Researcher: The target is probable soluble cytochrome b562 2 from Yersinia pestis: ASVADDMETIAEHYGKVLKADSTAVIKQDLQAMRVAAVDAQKGIPTKLKSKVEDSPEMKDFRHGMDVLIGEIDGALALADQGKLDEAKQAAQDFKDTRNTYHKKYR

The starting design is a 93-residue minibinder: MERLIRIYFRLIRRAERALERLPPSSDRERFDRAYNRLVDRVDDLLDGAIFLDAGNPERAAPAVRGLSEAEMEARWREAEREVERIEAAVRRQ

In silico complex, binder last:
């Protein structure tokens, strides 16, 4: 999928993560976000199509996706421990990472 | 909620498709500024919609914190008009 399609998938599931009422539901949506983030990391965002693959901008984009993936994994670990409210709190903190890299490299 | 996400990405994709049609000789800085303004506006609106839907309006971006649903809808319509202006301006290039 394109980076734009992956970002749409991430946004859709992020809203569901914030509203989740069970660990099963939050894990399902977090996993969908993770799959999309990994796929986005392999692509080239529209703003960077004119850059070479190993440019500083592309490296920063991929780093931003790594940070997001790590945050998702942290929330997944909490959900695996049955800690729904803590997982939801961790997910609210994705906002800073999502906003930083989404605005930079859409 | 799914509808607003679809509207957001539709508007972004429309603007991007328009910008892809710009001739190389065009004043790209002018169009980049218009696109960046559009993106900033709709990012804040989507953020507000997501956190309002989740019951956490205080976590929304400051620019949209406290807006009513009607005010949010007006902002979405303004964003659509901006996309239309970008599309029209590109066609004149």
């Amino acid at each position: 999928a394109s980076v734009a399609d992956d970002m749409e998938t991430i946004a859709e599931h992020y809203g569901k993560v914030l509203k989740a009422d069970s660990t099963a539901v939050i894990k399902q949506d977090l996993q969908a976000m993770r799959v999309a983030a990994v796929d986005a990391q392999k692509g080239i965002p529209t703003k960077l199509k004119s850059k070479v693959e190993d440019s500083p901008e592309m490296k920063d984009f991929r780093h931003g996706m790594d940070v997001l993936i790590g945050e998702i994994d942290g929330a997944l670990a909490l959900a695996d421990q049955g800690k729904l409210d803590e997982a939801k709190q961790a997910a609210q903190d994705f906002k800073d990472t999502r906003n930083t890299y989404h605005k930079k490299y859409r | 909620m799914e509808r607003l996400i679809r509207i957001y990405f539709r508007l972004i994709r429309r603007a991007e498709r328009a910008l892809e049609r710009l001739p190389p000789s065009s004043d790209r800085e002018r169009f980049d500024r218009a696109y960046n303004r559009l993106v900033d506006r709709v990012d804040d609106l989507l953020d507000g919609a997501i956190f309002l839907d989740a019951g956490n309006p205080e976590r929304a971006a400051p620019a949209v914190r406290g807006l009513s649903e009607a005010e949010m809808e007006a902002r979405w319509r303004e964003a659509e008009r901006e996309v239309e202006r970008i599309e029209a301006a590109v066609r004149r290039q």

Where do they meet?

Modeller: Mostly on the target's helices. Binder helix 1 covers target Met7 and Ala11, beside acidic Asp5, Glu8 and Glu12. Binder helix 2 runs from target Arg106 and Lys103 past Lys95 to Tyr14, Leu18 and Lys19, and the following binder loop reaches target Gln92. All structures and binding effects here are computed predictions, not experimental observations.

Researcher: Each round is compared with the parent, the best design so far. What comes of R13Y with F51M?

Modeller: Predicted binding is about unchanged, so the parent stays. In helix 1, binder Arg13 trades salt bridges with target Asp5 and Glu8 for a tyrosine that rests on target Ala4 and hydrogen-bonds to its backbone. In helix 2, binder Phe51 touches target Tyr14, Leu18 and Lys95, whereas methionine keeps only Leu18.

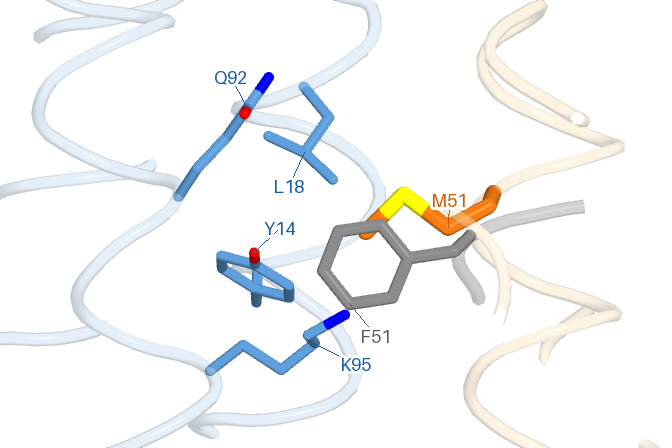
F51M near target Tyr14, Leu18 and Lys95, with the old side chain gray, the new one orange and target residues blue. Only one of the repeated predictions is pictured each time, with dashes for its possible hydrogen bonds; the text goes by what most predictions agree on, which may be fewer bonds.

Researcher: And R13Y alone?

Modeller: Probably a predicted loss, and it is not kept. The salt bridges to target Asp5 and Glu8 give way to packing against Ala4. A positive charge plausibly suits this acidic patch, though the same mutation is tolerated alongside F51M.

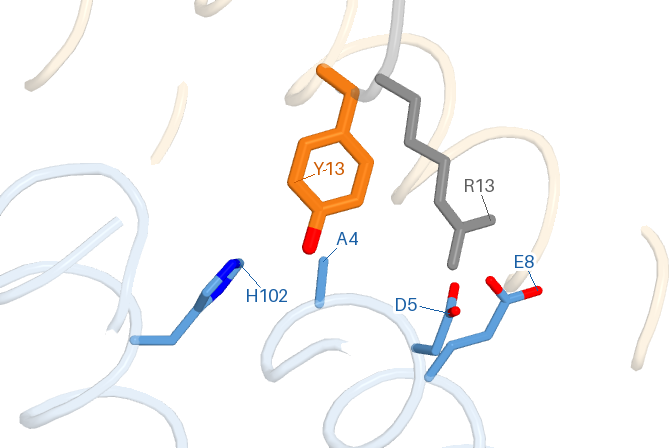
R13Y with target Ala4, Asp5 and Glu8.

Researcher: What about N36Q, in helix 2?

Modeller: The prediction hardly moves, and binder Asn36 remains. Glutamine carries the same amide one carbon farther out, and both hydrogen-bond to Lys47 in a target loop.

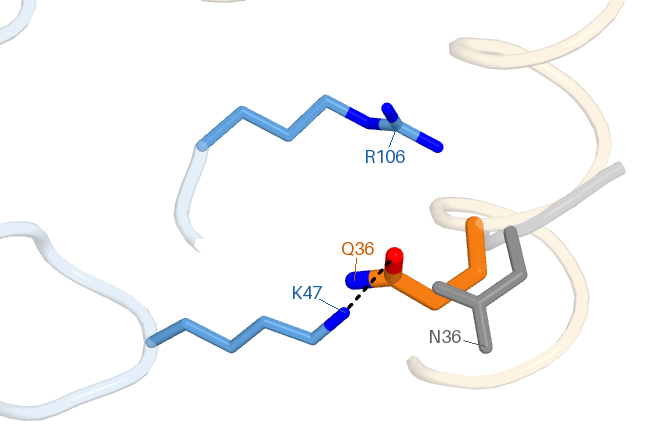
N36Q with target Lys47 and Arg106.

Researcher: How do V39L and D43E fare together, on the same helix?

Modeller: They bring a predicted gain and form the new parent. Binder Leu39 lies against target Arg106, as valine does. Binder Glu43 keeps the aspartate's contact with target Lys103, adding a hydrogen bond to His102 and a salt bridge to Arg106. Binder Ile12 and Asp40 also engage that arginine. Glutamate's longer reach may help, but neither mutation can be credited separately.

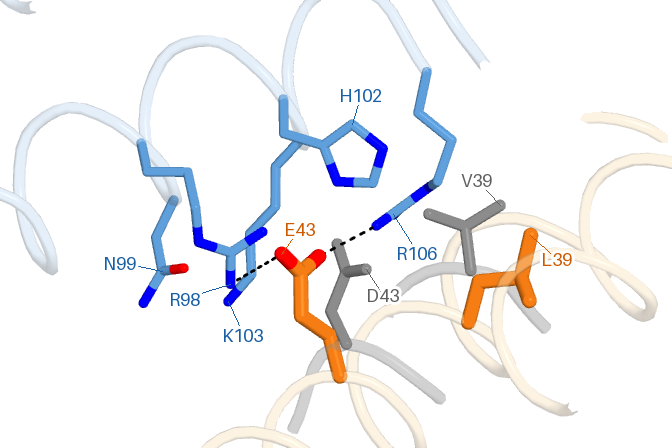
V39L and D43E with target His102, Lys103 and Arg106.

Researcher: What happens with E43Y plus R59E, in the binder's loop?

Modeller: No clear predicted change, so neither is adopted. Binder Tyr43 spreads over target Asn99, His102 and Lys103 and keeps the His102 hydrogen bond, but cannot form the Arg106 salt bridge. Binder Glu59 still touches target Gln92, without arginine's hydrogen bonds to Gln92 and Lys95. The two effects could be small or could cancel.

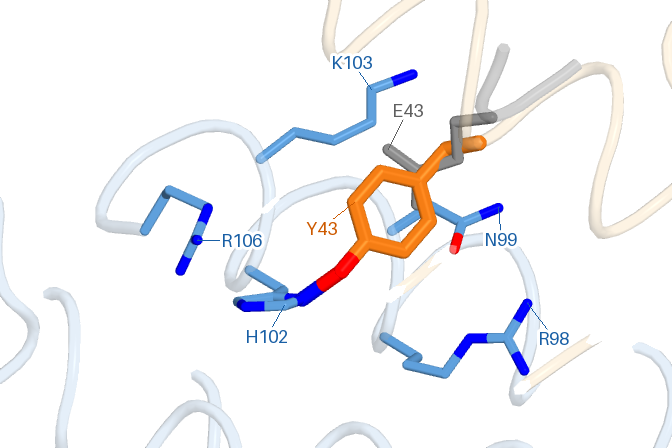
E43Y with target Asn99, His102, Lys103 and Arg106.

Researcher: And D53E, toward the end of helix 2?

Modeller: It is level with the parent in the prediction and is left out. Either acid forms a salt bridge with target Lys19, although glutamate loses the packing against it.

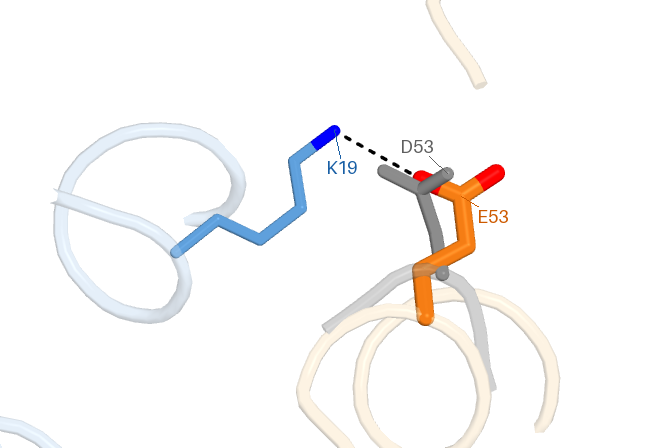
D53E with target Lys19.

Researcher: What does L39W do?

Modeller: Predicted binding holds steady, and binder Leu39 stays. Tryptophan leans on target Arg106 just as leucine does, so the larger ring finds no additional partner.

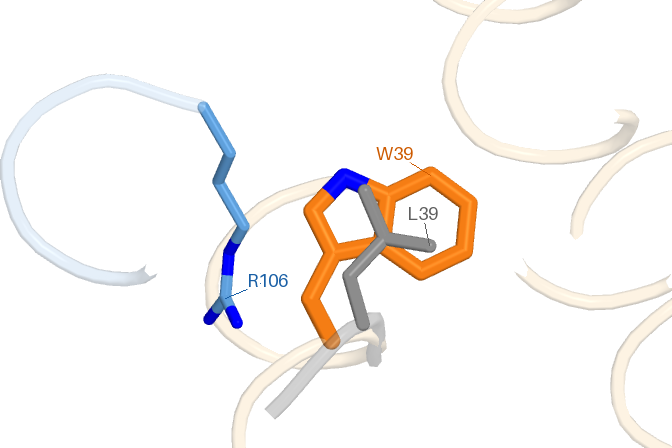
L39W with target Arg106.

Researcher: How about Y8F, in helix 1?

Modeller: A slight predicted loss, so binder Tyr8 is retained. Phenylalanine still sits against target His102 but lacks the hydroxyl that hydrogen-bonds to Arg106. Binder Asp40 and Glu43 lose their salt bridges to that arginine too, suggesting that the hydroxyl helps position it.

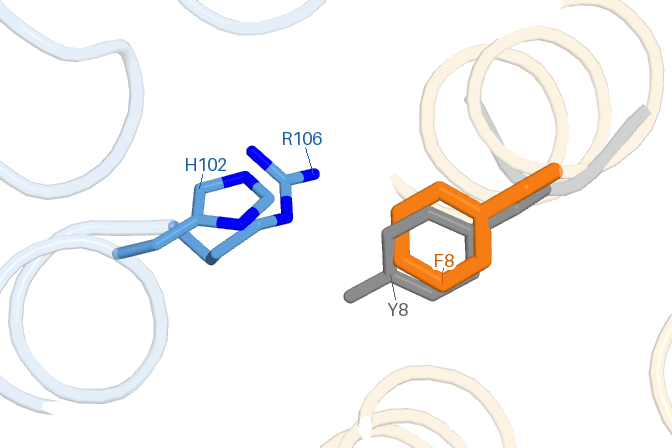
Y8F with target His102 and Arg106.

Researcher: What does N36Q give on the current parent?

Modeller: This round yields a predicted gain, and the mutation joins V39L and D43E. Binder Asn36 hydrogen-bonds to target Lys47 and, through its own backbone, to target Arg106. Glutamine leaves the lysine, keeps the backbone bond and adds bonds to the arginine's side chain and backbone. Since N36Q is neutral on the starting design, its value seems to depend on the neighbouring mutations.

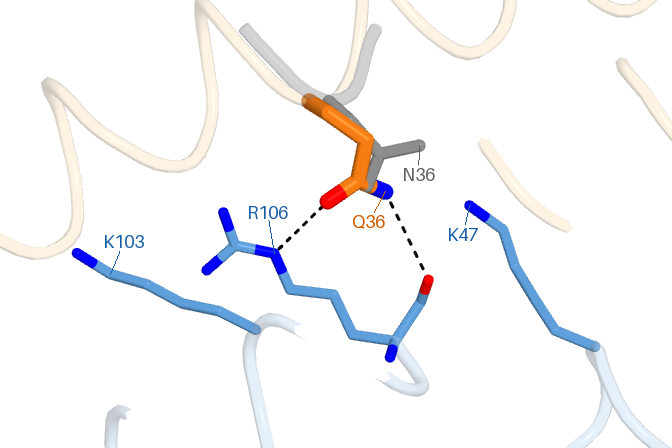
N36Q with target Lys47, Lys103 and Arg106.

Researcher: And R28A with D53E, both in helix 2?

Modeller: The pair is dropped as a predicted loss. Binder position 28 has no stable contact with the target as either residue, and binder Glu53 preserves both packing and salt bridge with target Lys19. These contacts don't explain the result. The earlier neutrality of D53E casts suspicion on R28A, but that comparison uses a different parent.

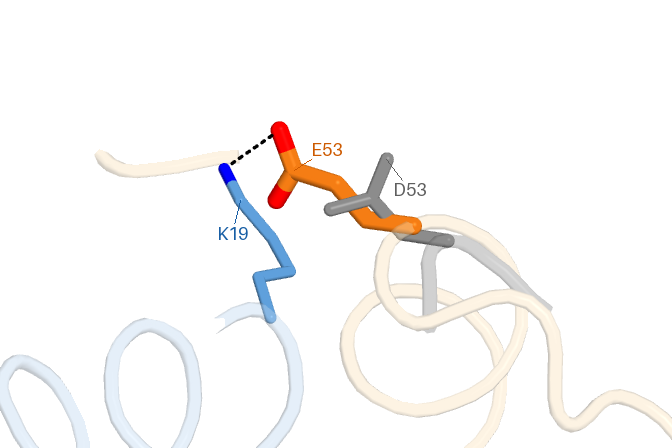
D53E beside target Lys19.

Researcher: What is the outcome of R59Y?

Modeller: A large predicted loss, so binder Arg59 stays. Tyrosine still touches target Gln92 but loses the hydrogen bond to it, while its backbone gains one to target Lys95. Binder Glu59 also lacks the Gln92 bond, in a neutral pair, so that alone hardly accounts for the drop. The bulky ring may fit this loop poorly.

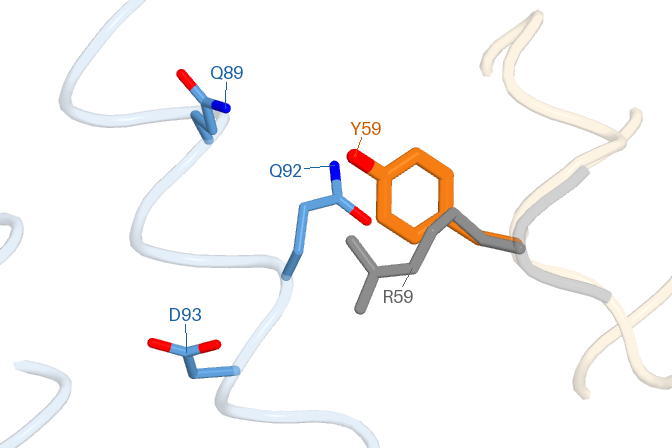
R59Y with target Gln89, Gln92 and Asp93.

Researcher: How does D47W, in helix 2, do with R59H?

Modeller: Together they give a predicted loss, and the parent stands. Binder His59 keeps arginine's contacts with target Gln92. Binder Trp47 lies across target Tyr14, Lys95, Arg98 and Asn99, but gives up the aspartate's salt bridge to Arg98. Removing an acid from these basic surroundings may cost more than the packing returns, though this round cannot separate the mutations.

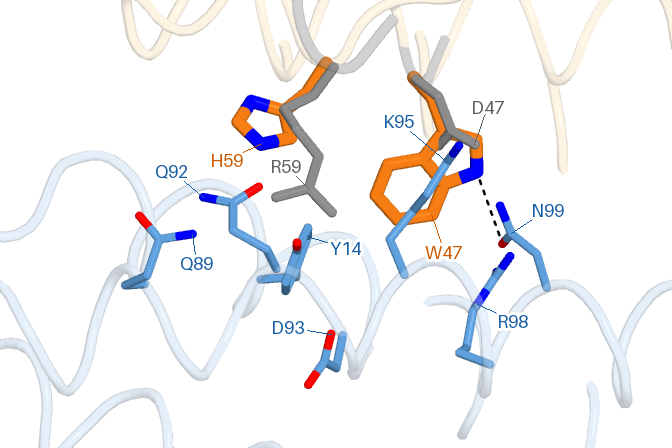
D47W and R59H with target Tyr14, Gln92, Lys95, Arg98 and Asn99.

Researcher: And D32Y, earlier in helix 2?

Modeller: The prediction is a loss, so it is set aside. Binder Asp32 forms a salt bridge with target Lys47. Tyrosine substitutes packing and a hydrogen bond, and also bonds to the backbone of target Arg106, while binder Tyr8 and Gln36 each lose a hydrogen bond to that arginine. Either the missing charge or the disturbed network could be responsible.

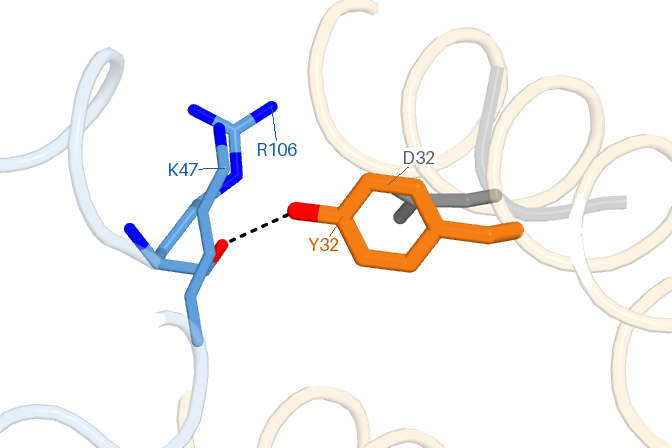
D32Y with target Lys47 and Arg106.

Researcher: What about I50M, farther along that helix?

Modeller: It is carried forward with a predicted gain. Binder Ile50 only grazes target Tyr14, Gly15 and Leu18, whereas methionine settles against target Ala11 and Tyr14. A longer, unbranched, flexible side chain probably reaches nonpolar surface that isoleucine cannot.

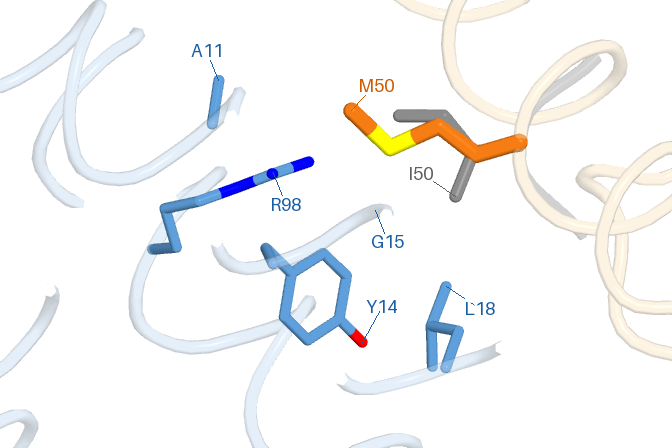
I50M with target Ala11, Tyr14, Gly15 and Leu18.

Researcher: What if Q36N restores the original residue?

Modeller: A predicted loss follows, so binder Gln36 stays. Asparagine keeps a side-chain hydrogen bond to target Arg106, but the bond from the binder's backbone disappears, and binder Met50 loses contact with target Tyr14. This supports the longer amide once binder Leu39 and Glu43 are present.

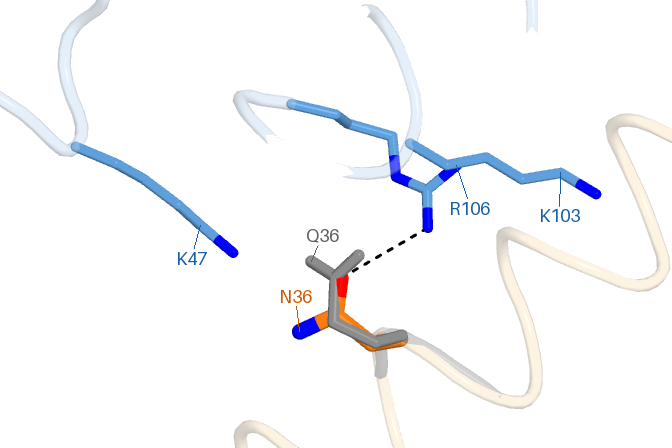
Q36N with target Lys47, Lys103 and Arg106.

Researcher: How does F9W turn out, in helix 1?

Modeller: As a predicted loss, and it is not taken up. Tryptophan keeps binder Phe9's contacts with target Met7, Glu8, Ala11 and His102, adding packing and a hydrogen bond at target Ala4. Elsewhere, binder Ile12 leaves target Arg106, and binder Asp47 switches its salt bridge from target Lys95 to Arg98. The bigger ring may shift the fit, but the contacts give no clear cause.

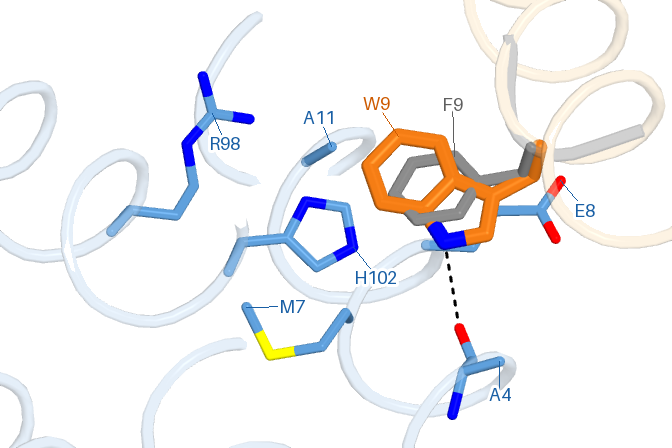
F9W with target Ala4, Met7, Glu8, Ala11 and His102.

Researcher: And R59H by itself?

Modeller: Predicted binding is essentially the same, and the parent keeps Arg59. Histidine preserves the contacts with target Gln92 and Lys95 but not the salt bridge to Asp93, which therefore looks dispensable. This also points toward D47W in the earlier paired loss, although the parents differ.

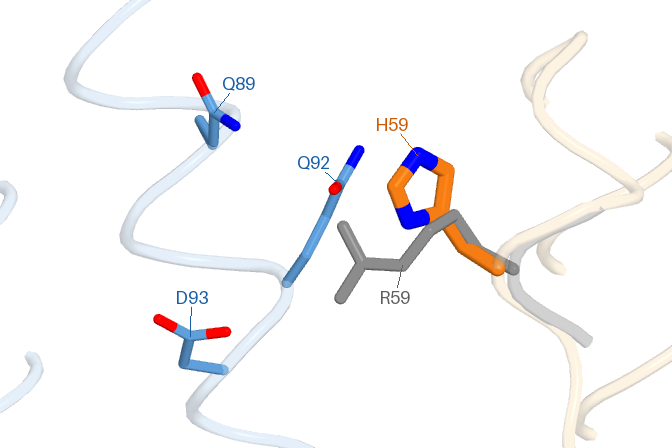
R59H with target Gln89, Gln92 and Asp93.

Researcher: Which design is best overall?

Modeller: The one carrying N36Q, V39L, D43E and I50M, a large predicted gain over the start with a confidently modelled interface: MERLIRIYFRLIRRAERALERLPPSSDRERFDRAYQRLLDRVEDLLDGAMFLDAGNPERAAPAVRGLSEAEMEARWREAEREVERIEAAVRRQ

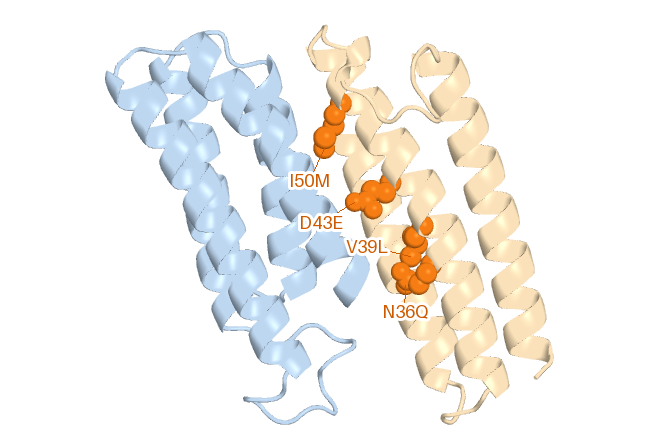
The final complex, with the target pale blue, the binder pale orange and side chains that differ from the start as orange spheres.

Researcher: What does this target want from a binder?

Modeller: The predictions favor surrounding target Arg106. On the binder, that means hydrogen bonds from Tyr8 and Gln36, salt bridges from Asp40 and Glu43, and nonpolar packing from Ile12 and Leu39.

They also favor fitted hydrophobic side chains over target Met7, Ala11, Tyr14 and Leu18, supplied by binder Ile5, Phe9, Met50, Phe51 and Ala54. Around these, the preferred design matches charges: binder Arg13 faces target Asp5 and Glu8, while binder Asp32, Asp47 and Asp53 meet target Lys47, Lys95 and Lys19 respectively. At binder position 59, either arginine or histidine serves to hydrogen-bond with target Gln92.

The predictions argue against removing the hydroxyl of binder Tyr8, shortening binder Gln36, or combining R28A with D53E. They disfavor tyrosine at binder positions 59, 32 and probably 13, and tryptophan at 9 and possibly 47. Large rings can add contacts without improving predicted binding, and the predicted gains here come from modestly longer side chains that keep their original chemistry.